Scientist: The target is an octanoyltransferase from Planctomycetota.

Target sequence: MSVLQLTDLGRAAYGTTLALQKRLVEQTKTADEDLGHLLLVEHDPPVITLGRRGKDDDLLVSRRRLAEMGLEVHESSRGGEVTYHGPGQLVGYPIIQLARRGGDVRSYVRNLEETLIRLLGRYGLQPGRKEKFTGVWVGNEKVAAIGVAVHRWVTYHGFALNVCTDLSRFELIVPCGIRDKRITSMSELLGRDVTVEEVKPKLVEIFCEVFEFDSIEEHPADT

Starting minibinder sequence: MPKYRIVQDKREGEMQLFLVDEDDDPLANIWQGNSPIVEPEDVAFLREFAKRNGIPPDDVEDP

A model of the two together, with the target as the first chain:
């Protein structure tokens, strides 16, 4: 019996959320049951995170100017490239014992992509994967980013879905090696407002289907 | 089979291991901590991780 521990953090800072992820990783390492956690968050204050190849060269605006704009900058220990998180973007952090699920990171990333592909399909979009690139795409437009890490078989970090994200924020960072690719959102693709709150329950339902969780236990954000 | 490797990267005195593709694009961070990796549990994890992810020993940078 696999039980998903769901925590909806609402709006929360990147640093405190990372600390929570690391605490849940430690708990999950020693759990006897196939328990998984899913943290849902919109990061506020907004943040730019630098991946393995991320450097200050990936910033098109100085750190001082970013701070004046109210953005944090964090180096991060995940896969993927430089990215942005802020209001309107639904971020999900699955904390899962990968060893119980085969231990293959590529399959795990594919399942994150599948979750997001099914979700976008419910909105009538035609999303997919793009060869040689992670994330979820509609045509040449990236609507969701994926960057993961593993500690002693337990996953952390995860995915970021642009629901109604302020896409101008992506102009503050260097696009990852693709000149004719764009960042988009569900609101842009659908030509109407879509809220993070309406997307959350659909995402959770599909996540449980793809990752084969039998039930959900909801937890308050302050635990 | 597409070839993945485990590569070492040091940032600010901390060693990290990444699973990367043929273009060195990182799929995941898989280990973070002080160098060298000598604890038996950590060595066992890395060996088994490489095995389950189809990474031959020669494609794991010296952790």
């Amino acid at each position: 019996m696999s039980v998903l521990q769901l925590t909806d953090l609402g709006r929360a800072a990147y640093g405190t959320t990372l600390a929570l992820q690391k605490r849940l990783v430690e708990q999950t390492k020693t759990a006897d049951e196939d328990l998984g956690h899913l943290l849902l968050v919109e990061h506020d204050p907004p943040v730019i995170t630098l991946g393995r190849r991320g450097k200050d060269d990936d910033l098109l605006v100085s750190r001082r100017r970013l701070a004046e704009m109210g953005l944090e900058v964090h180096e991060s220990s995940r896969g993927g490239e430089v990215t942005y998180h802020g209001p309107g973007q639904l971020v999900g952090y699955p904390i899962i014992q990968l060893a119980r699920r085969g231990g293959d990171v590529r399959s795990y990333v594919r399942n994150l992509e599948e979750t997001l592909i099914r979700l976008l399909g419910r909105y009538g979009l035609q999303p997919g994967r793009k060869e040689k690139f992670t994330g979820v795409w509609v045509g040449n437009e990236k609507v969701a980013a994926i960057g993961v890490a593993v500690h002693r078989w337990v996953t952390y970090h995860g995915f970021a879905l642009n629901v109604c994200t302020d896409l101008s924020r992506f102009e503050l960072i260097v696009p990852c090696g693709i000149r004719d690719k764009r960042i988009t959102s569900m609101s842009e693709l659908l030509g109407r407002d879509v809220t993070v709150e309406e997307v959350k329950p659909k995402l959770v339902e599909i996540f449980c289907e793809v990752f084969e969780f039998d039930s959900i236990e909801e937890h308050p954000a302050d635990t | 089979m597409p070839k993945y490797r485990i590569v070492q990267d040091k940032r600010e005195g901390e060693m990290q291991l990444f699973l990367v593709d043929e273009d060195d694009d990182p799929l995941a961070n898989i280990w973070q901590g002080n160098s060298p990796i000598v604890e038996p549990e950590d060595v066992a994890f890395l060996r088994e991780f490489a095995k389950r992810n189809g990474i031959p020993p020669d494609d794991v940078e010296d952790p």

Colleague: All structures and effects discussed here come from computation, not from experiment.

Scientist: With the starting binder as the template, what does L19F+F49D do?

Colleague: It is predicted to diminish binding sharply. In the template, binder L19 and F49 both rest against target V105, and F49 also meets target W153. The variant cannot be placed reliably. A charge in that hydrophobic patch is a plausible cause, though L19F may contribute.

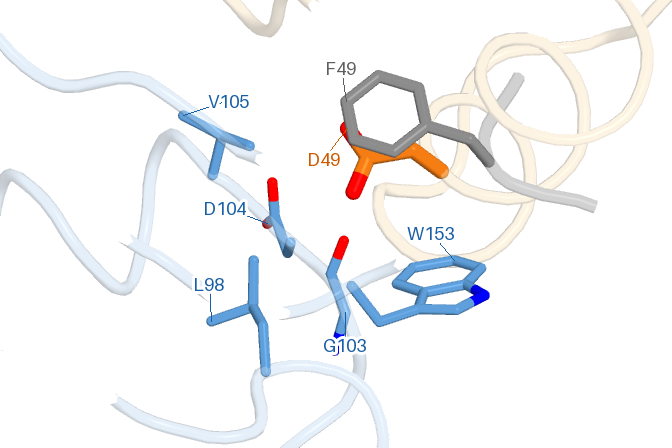
F49D overlaid on the template's pose near target V105 and W153, with the old side chain gray, the new one orange and target residues blue. Throughout, dashed lines are the polar contacts of just the one model drawn; the text follows the consensus of the predictions, so the two can differ.

Scientist: What about D25E+W31Y+Q32L?

Colleague: The modelled interface improves, and this design becomes the template. Binder E25 keeps the salt bridge to target R53 and, being longer, also lies against R53 and G79 and hydrogen-bonds to the G80 backbone. Where binder W31 only grazed target V150, Y31 contacts target H151 and hydrogen-bonds to Y156. Binder L32 has no stable partner. The whole binder also shifts, so no single change can take the credit.

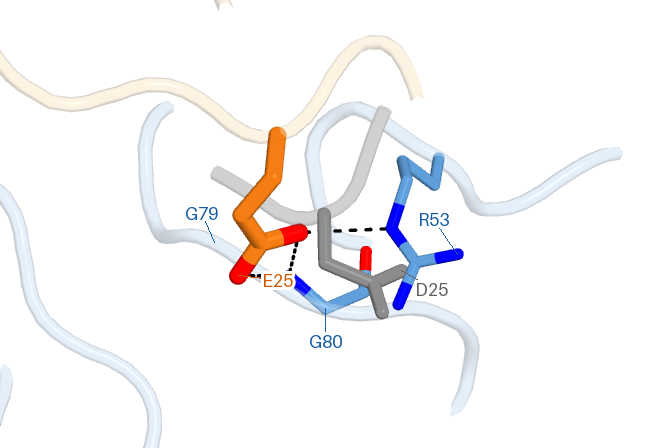
D25E beside target R53, G79 and G80, with the earlier binder overlaid on the new pose.

Scientist: How does E25N+R52L fare?

Colleague: Predicted binding is greatly reduced. Binder N25 still touches target R53, but the shorter, neutral side chain loses the salt bridge and the bond to target G80. On the binder's helix, L52 retains contact with target W153 but lacks the arginine's hydrogen bond to the target A99 backbone. Either loss could matter.

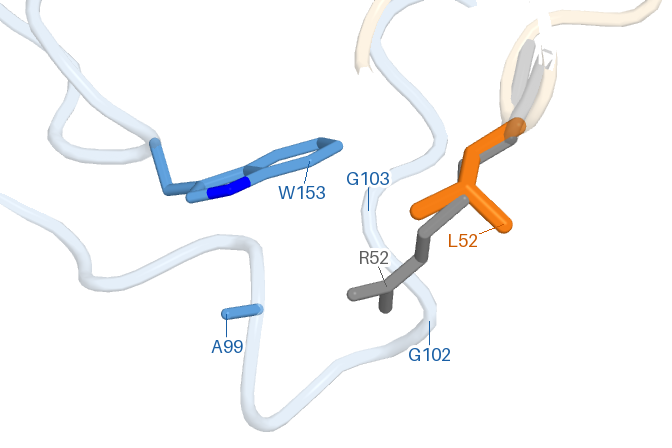
Binder R52L with target A99, G102, G103 and W153.

Scientist: And D24H+F49I?

Colleague: The modelled interface deteriorates. Binder loop residue D24 forms a salt bridge with the target's R52, which histidine hardly reaches. Binder F49 spans target V105, V150 and W153, whereas I49 meets only W153, suggesting that isoleucine is too small to cover this patch.

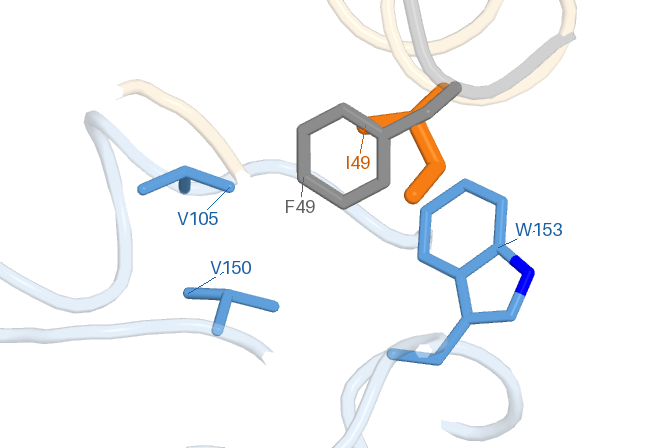
F49I with target V105, V150 and W153.

Scientist: What happens with F18M+N53S?

Colleague: Predicted binding falls steeply. Binder M18 keeps the phenylalanine's partners, target R52 and S77. The clearer difference is on the binder's helix, where N53 hydrogen-bonds to the backbone of target G103 and V105. Serine seems too short to do so, and neighbouring binder R52 also loses its bond to target A99.

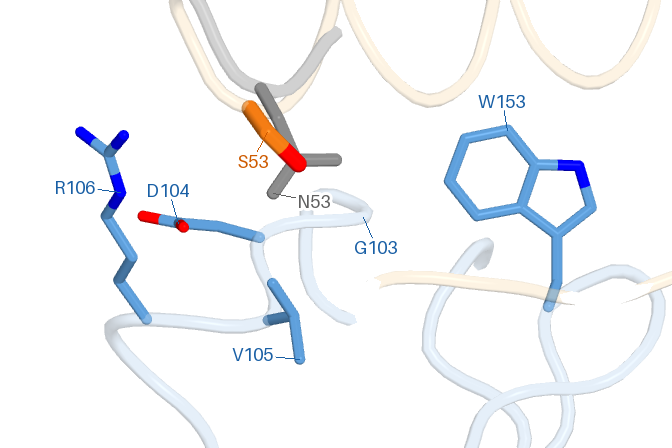
N53S with target G103, D104, V105 and R106.

Scientist: What is the effect of D24P+I30T?

Colleague: It is predicted to diminish binding. Binder P24 sits against target R53 but cannot form the salt bridge to target R52. In the binder's third strand, T30 replaces a packing contact with target R152 by a hydrogen bond. That new bond apparently does not offset what is lost.

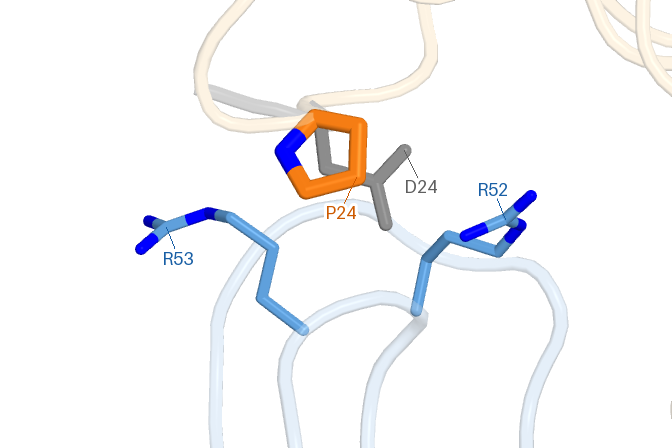
D24P with target R52 and R53.

Scientist: How about F18L+E25G+D42T?

Colleague: The modelled interface deteriorates badly, leaving no dependable placement. The changes remove the binder's salt bridges from E25 to target R53 and from D42 to target R152, along with the ring lying on target R52 and S77. Losing acids that face such an arginine-rich surface is probably costly.

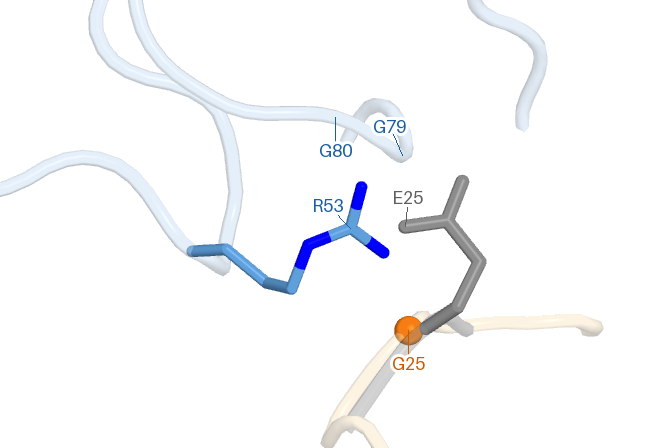
E25G with target R53, G79 and G80.

Scientist: What does P26T+N29W give?

Colleague: Predicted binding is much reduced. In the template, binder P26 nestles against target R52 and G79, while binder N29 pairs backbone to backbone with target V150 and hydrogen-bonds to H151 and Y156. The variant's position is uncertain, so I can only infer that tryptophan crowds the strand pairing or threonine loosens the loop.

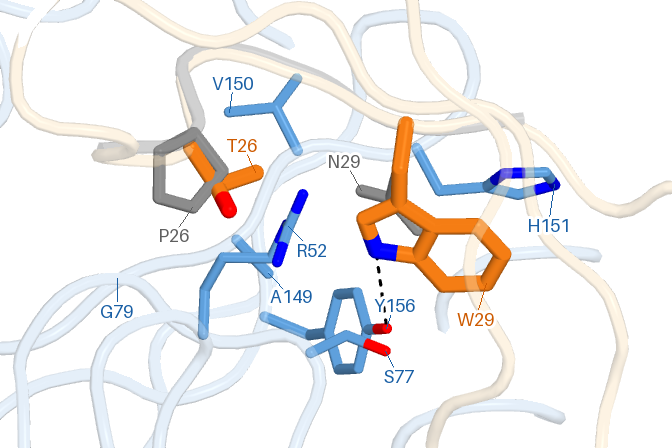
P26T and N29W with target R52, G79, V150, H151 and Y156.

Scientist: And V20I+P26V?

Colleague: Predicted binding is reduced. Binder I20, although larger than valine, has less contact with target R52, and binder V26 keeps that arginine but loses target G79. The salt bridge from binder D24 disappears too. The fit around target R52 seems to depend on shape as well as hydrophobicity.

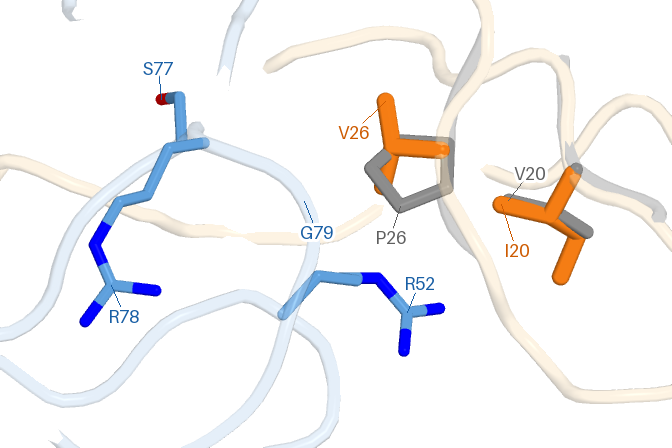
V20I and P26V with target R52, S77, R78 and G79.

Scientist: What comes of P26D+L27V+R52L?

Colleague: The design is predicted to diminish binding strongly, and no trustworthy arrangement emerges. It puts a charge where binder P26 meets target R52 and G79, and removes the binder arginine that bonds to target A99. Binder L27 only brushes target V105 and V150, so the other two changes are likelier causes.

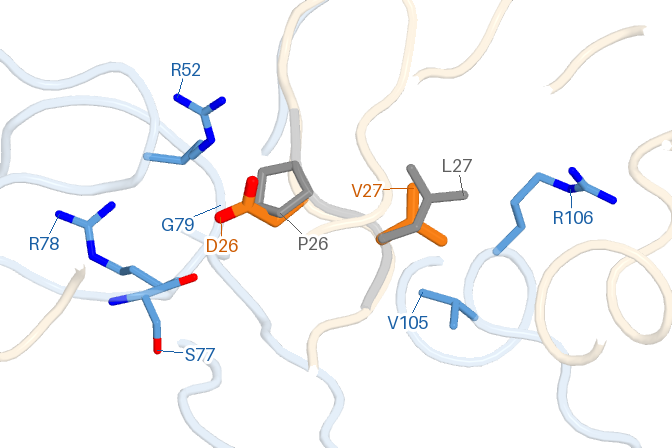
P26D and L27V with target R52, G79, V105 and R106.

Scientist: What about E12Q+N29G?

Colleague: The modelled interface deteriorates severely. Binder loop residue E12 forms a salt bridge with target K22 and hydrogen-bonds to target S77 and H157. Glutamine has a similar shape but no charge, while glycine may make the binder's third strand too flexible. Both explanations are inferences, since the variant has no reliable pose.

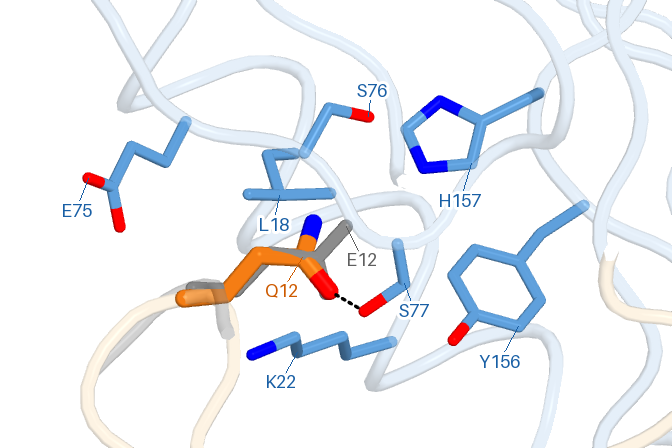
E12Q with target L18, K22, S76, S77 and H157.

Scientist: How does N29L+I30V do?

Colleague: It is predicted to boost binding and becomes the template. Binder L29 gives up the hydrogen bond to target Y156, but leans on target H151 and pairs its backbone with target R152 as well as V150. Binder V30 contacts target R152 as isoleucine did. The longer strand pairing may explain the gain, as leucine generally suits strands better than asparagine.

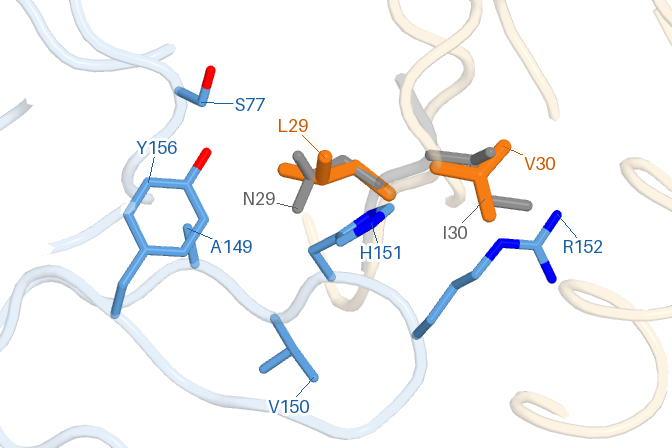
N29L and I30V with target V150, H151, R152 and Y156.

Scientist: What happens with R11A+F18K+D24N?

Colleague: Predicted binding is reduced. R11, in the binder's first strand, hydrogen-bonds to the backbone of target L50, G51, R52 and S76, which alanine cannot do. Binder K18 brings a positive charge beside target R52, while binder N24 offers that arginine a hydrogen bond instead of a salt bridge. All three could contribute.

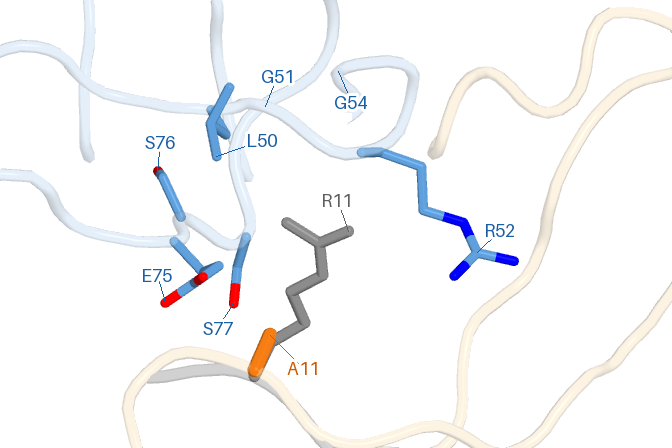
R11A with target L50, G51, R52, S76 and S77.

Scientist: And M15W+N53Q?

Colleague: Predicted binding is improved, making this the template. Binder Q53 preserves the hydrogen bonds to the backbone of target G103 and V105, though the bond to target R106 goes. Binder R52 gains contact with target G103. Neither methionine nor tryptophan at binder position 15 consistently touches the target, so the contacts do not clearly explain the gain.

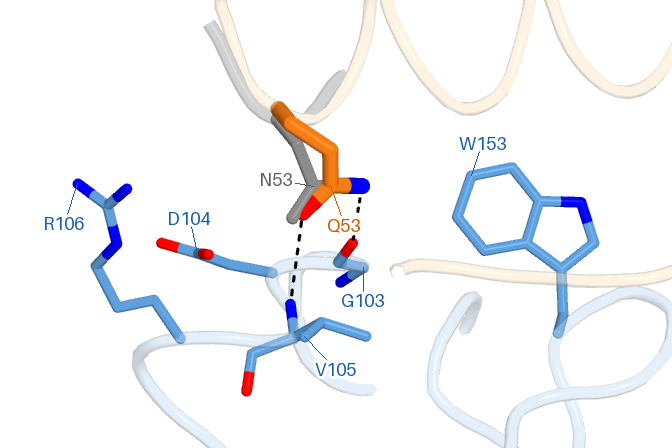
N53Q with target G103, D104, V105 and R106.

Scientist: What does E12A+F49D+R52F do?

Colleague: It is predicted to diminish binding greatly, with no credible placement. Alanine removes binder E12's polar links to target K22, S77, Y156 and H157. Aspartate replaces the ring covering target V105, V150 and W153, and phenylalanine replaces the arginine beside target G103. With two regions altered, the effects cannot be separated.

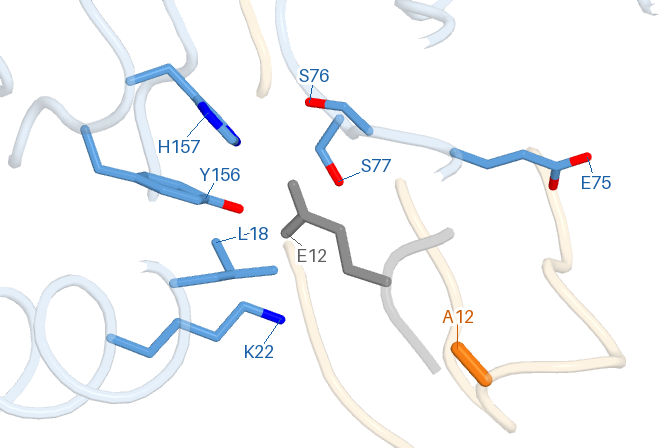
E12A overlaid on the template's pose near target K22, S77, Y156 and H157.

Scientist: How about R11Q+F18Q?

Colleague: The modelled interface deteriorates markedly. Binder Q11 loses the arginine's bonds to the target backbone, and binder Q18 no longer rests on target R52 and S77. The binder shifts: its Y31 gains contacts, but its E12 loses target L18 and K22. This suggests that the two replaced residues help hold E12 in position.

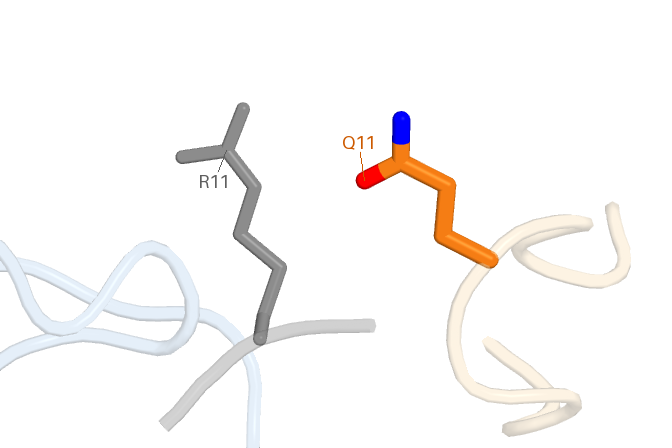
R11Q, with the earlier binder overlaid on the new pose and no target residue near enough to be drawn.

Scientist: Which design is best overall?

Colleague: The one carrying M15W+D25E+N29L+I30V+W31Y+Q32L+N53Q. Its predicted binding is greatly improved over the start, and its interface is modelled with confidence.

Its sequence: MPKYRIVQDKREGEWQLFLVDEDDEPLALVYLGNSPIVEPEDVAFLREFAKRQGIPPDDVEDP

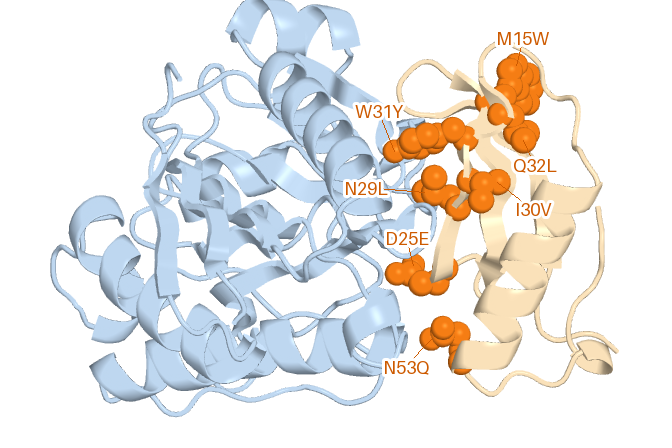
The whole final complex, with the target pale blue, the binder pale orange and side chains that differ from the start as orange spheres.

Scientist: So what does this target want from a binder?

Colleague: The predictions favor acids facing its positive residues: binder E12 and E14 at target K22, D24 at target R52, E25 at target R53 and D42 at target R152. Around target R52, they favor close packing by binder F18, V20 and P26, with binder R11 bonding to the target backbone despite the nearby like charge.

Along target V150 to R152, they favor a paired binder strand carrying L29, V30 and Y31, whose tyrosine reaches target Y156. On the binder's helix, aromatic F45 and F49 cover the patch around target W153, helped by binder R52, while an amide at binder position 53 reaches the backbone of target G103 and V105.

The predictions disfavor designs that neutralize the acids at binder positions 12, 24, 25 or 42, shorten binder residues 11 or 53, replace binder F18, P26 or R52, shrink or charge binder F49, or put glycine or tryptophan at binder position 29. Because the changes always come in combination, each single-position preference remains an inference.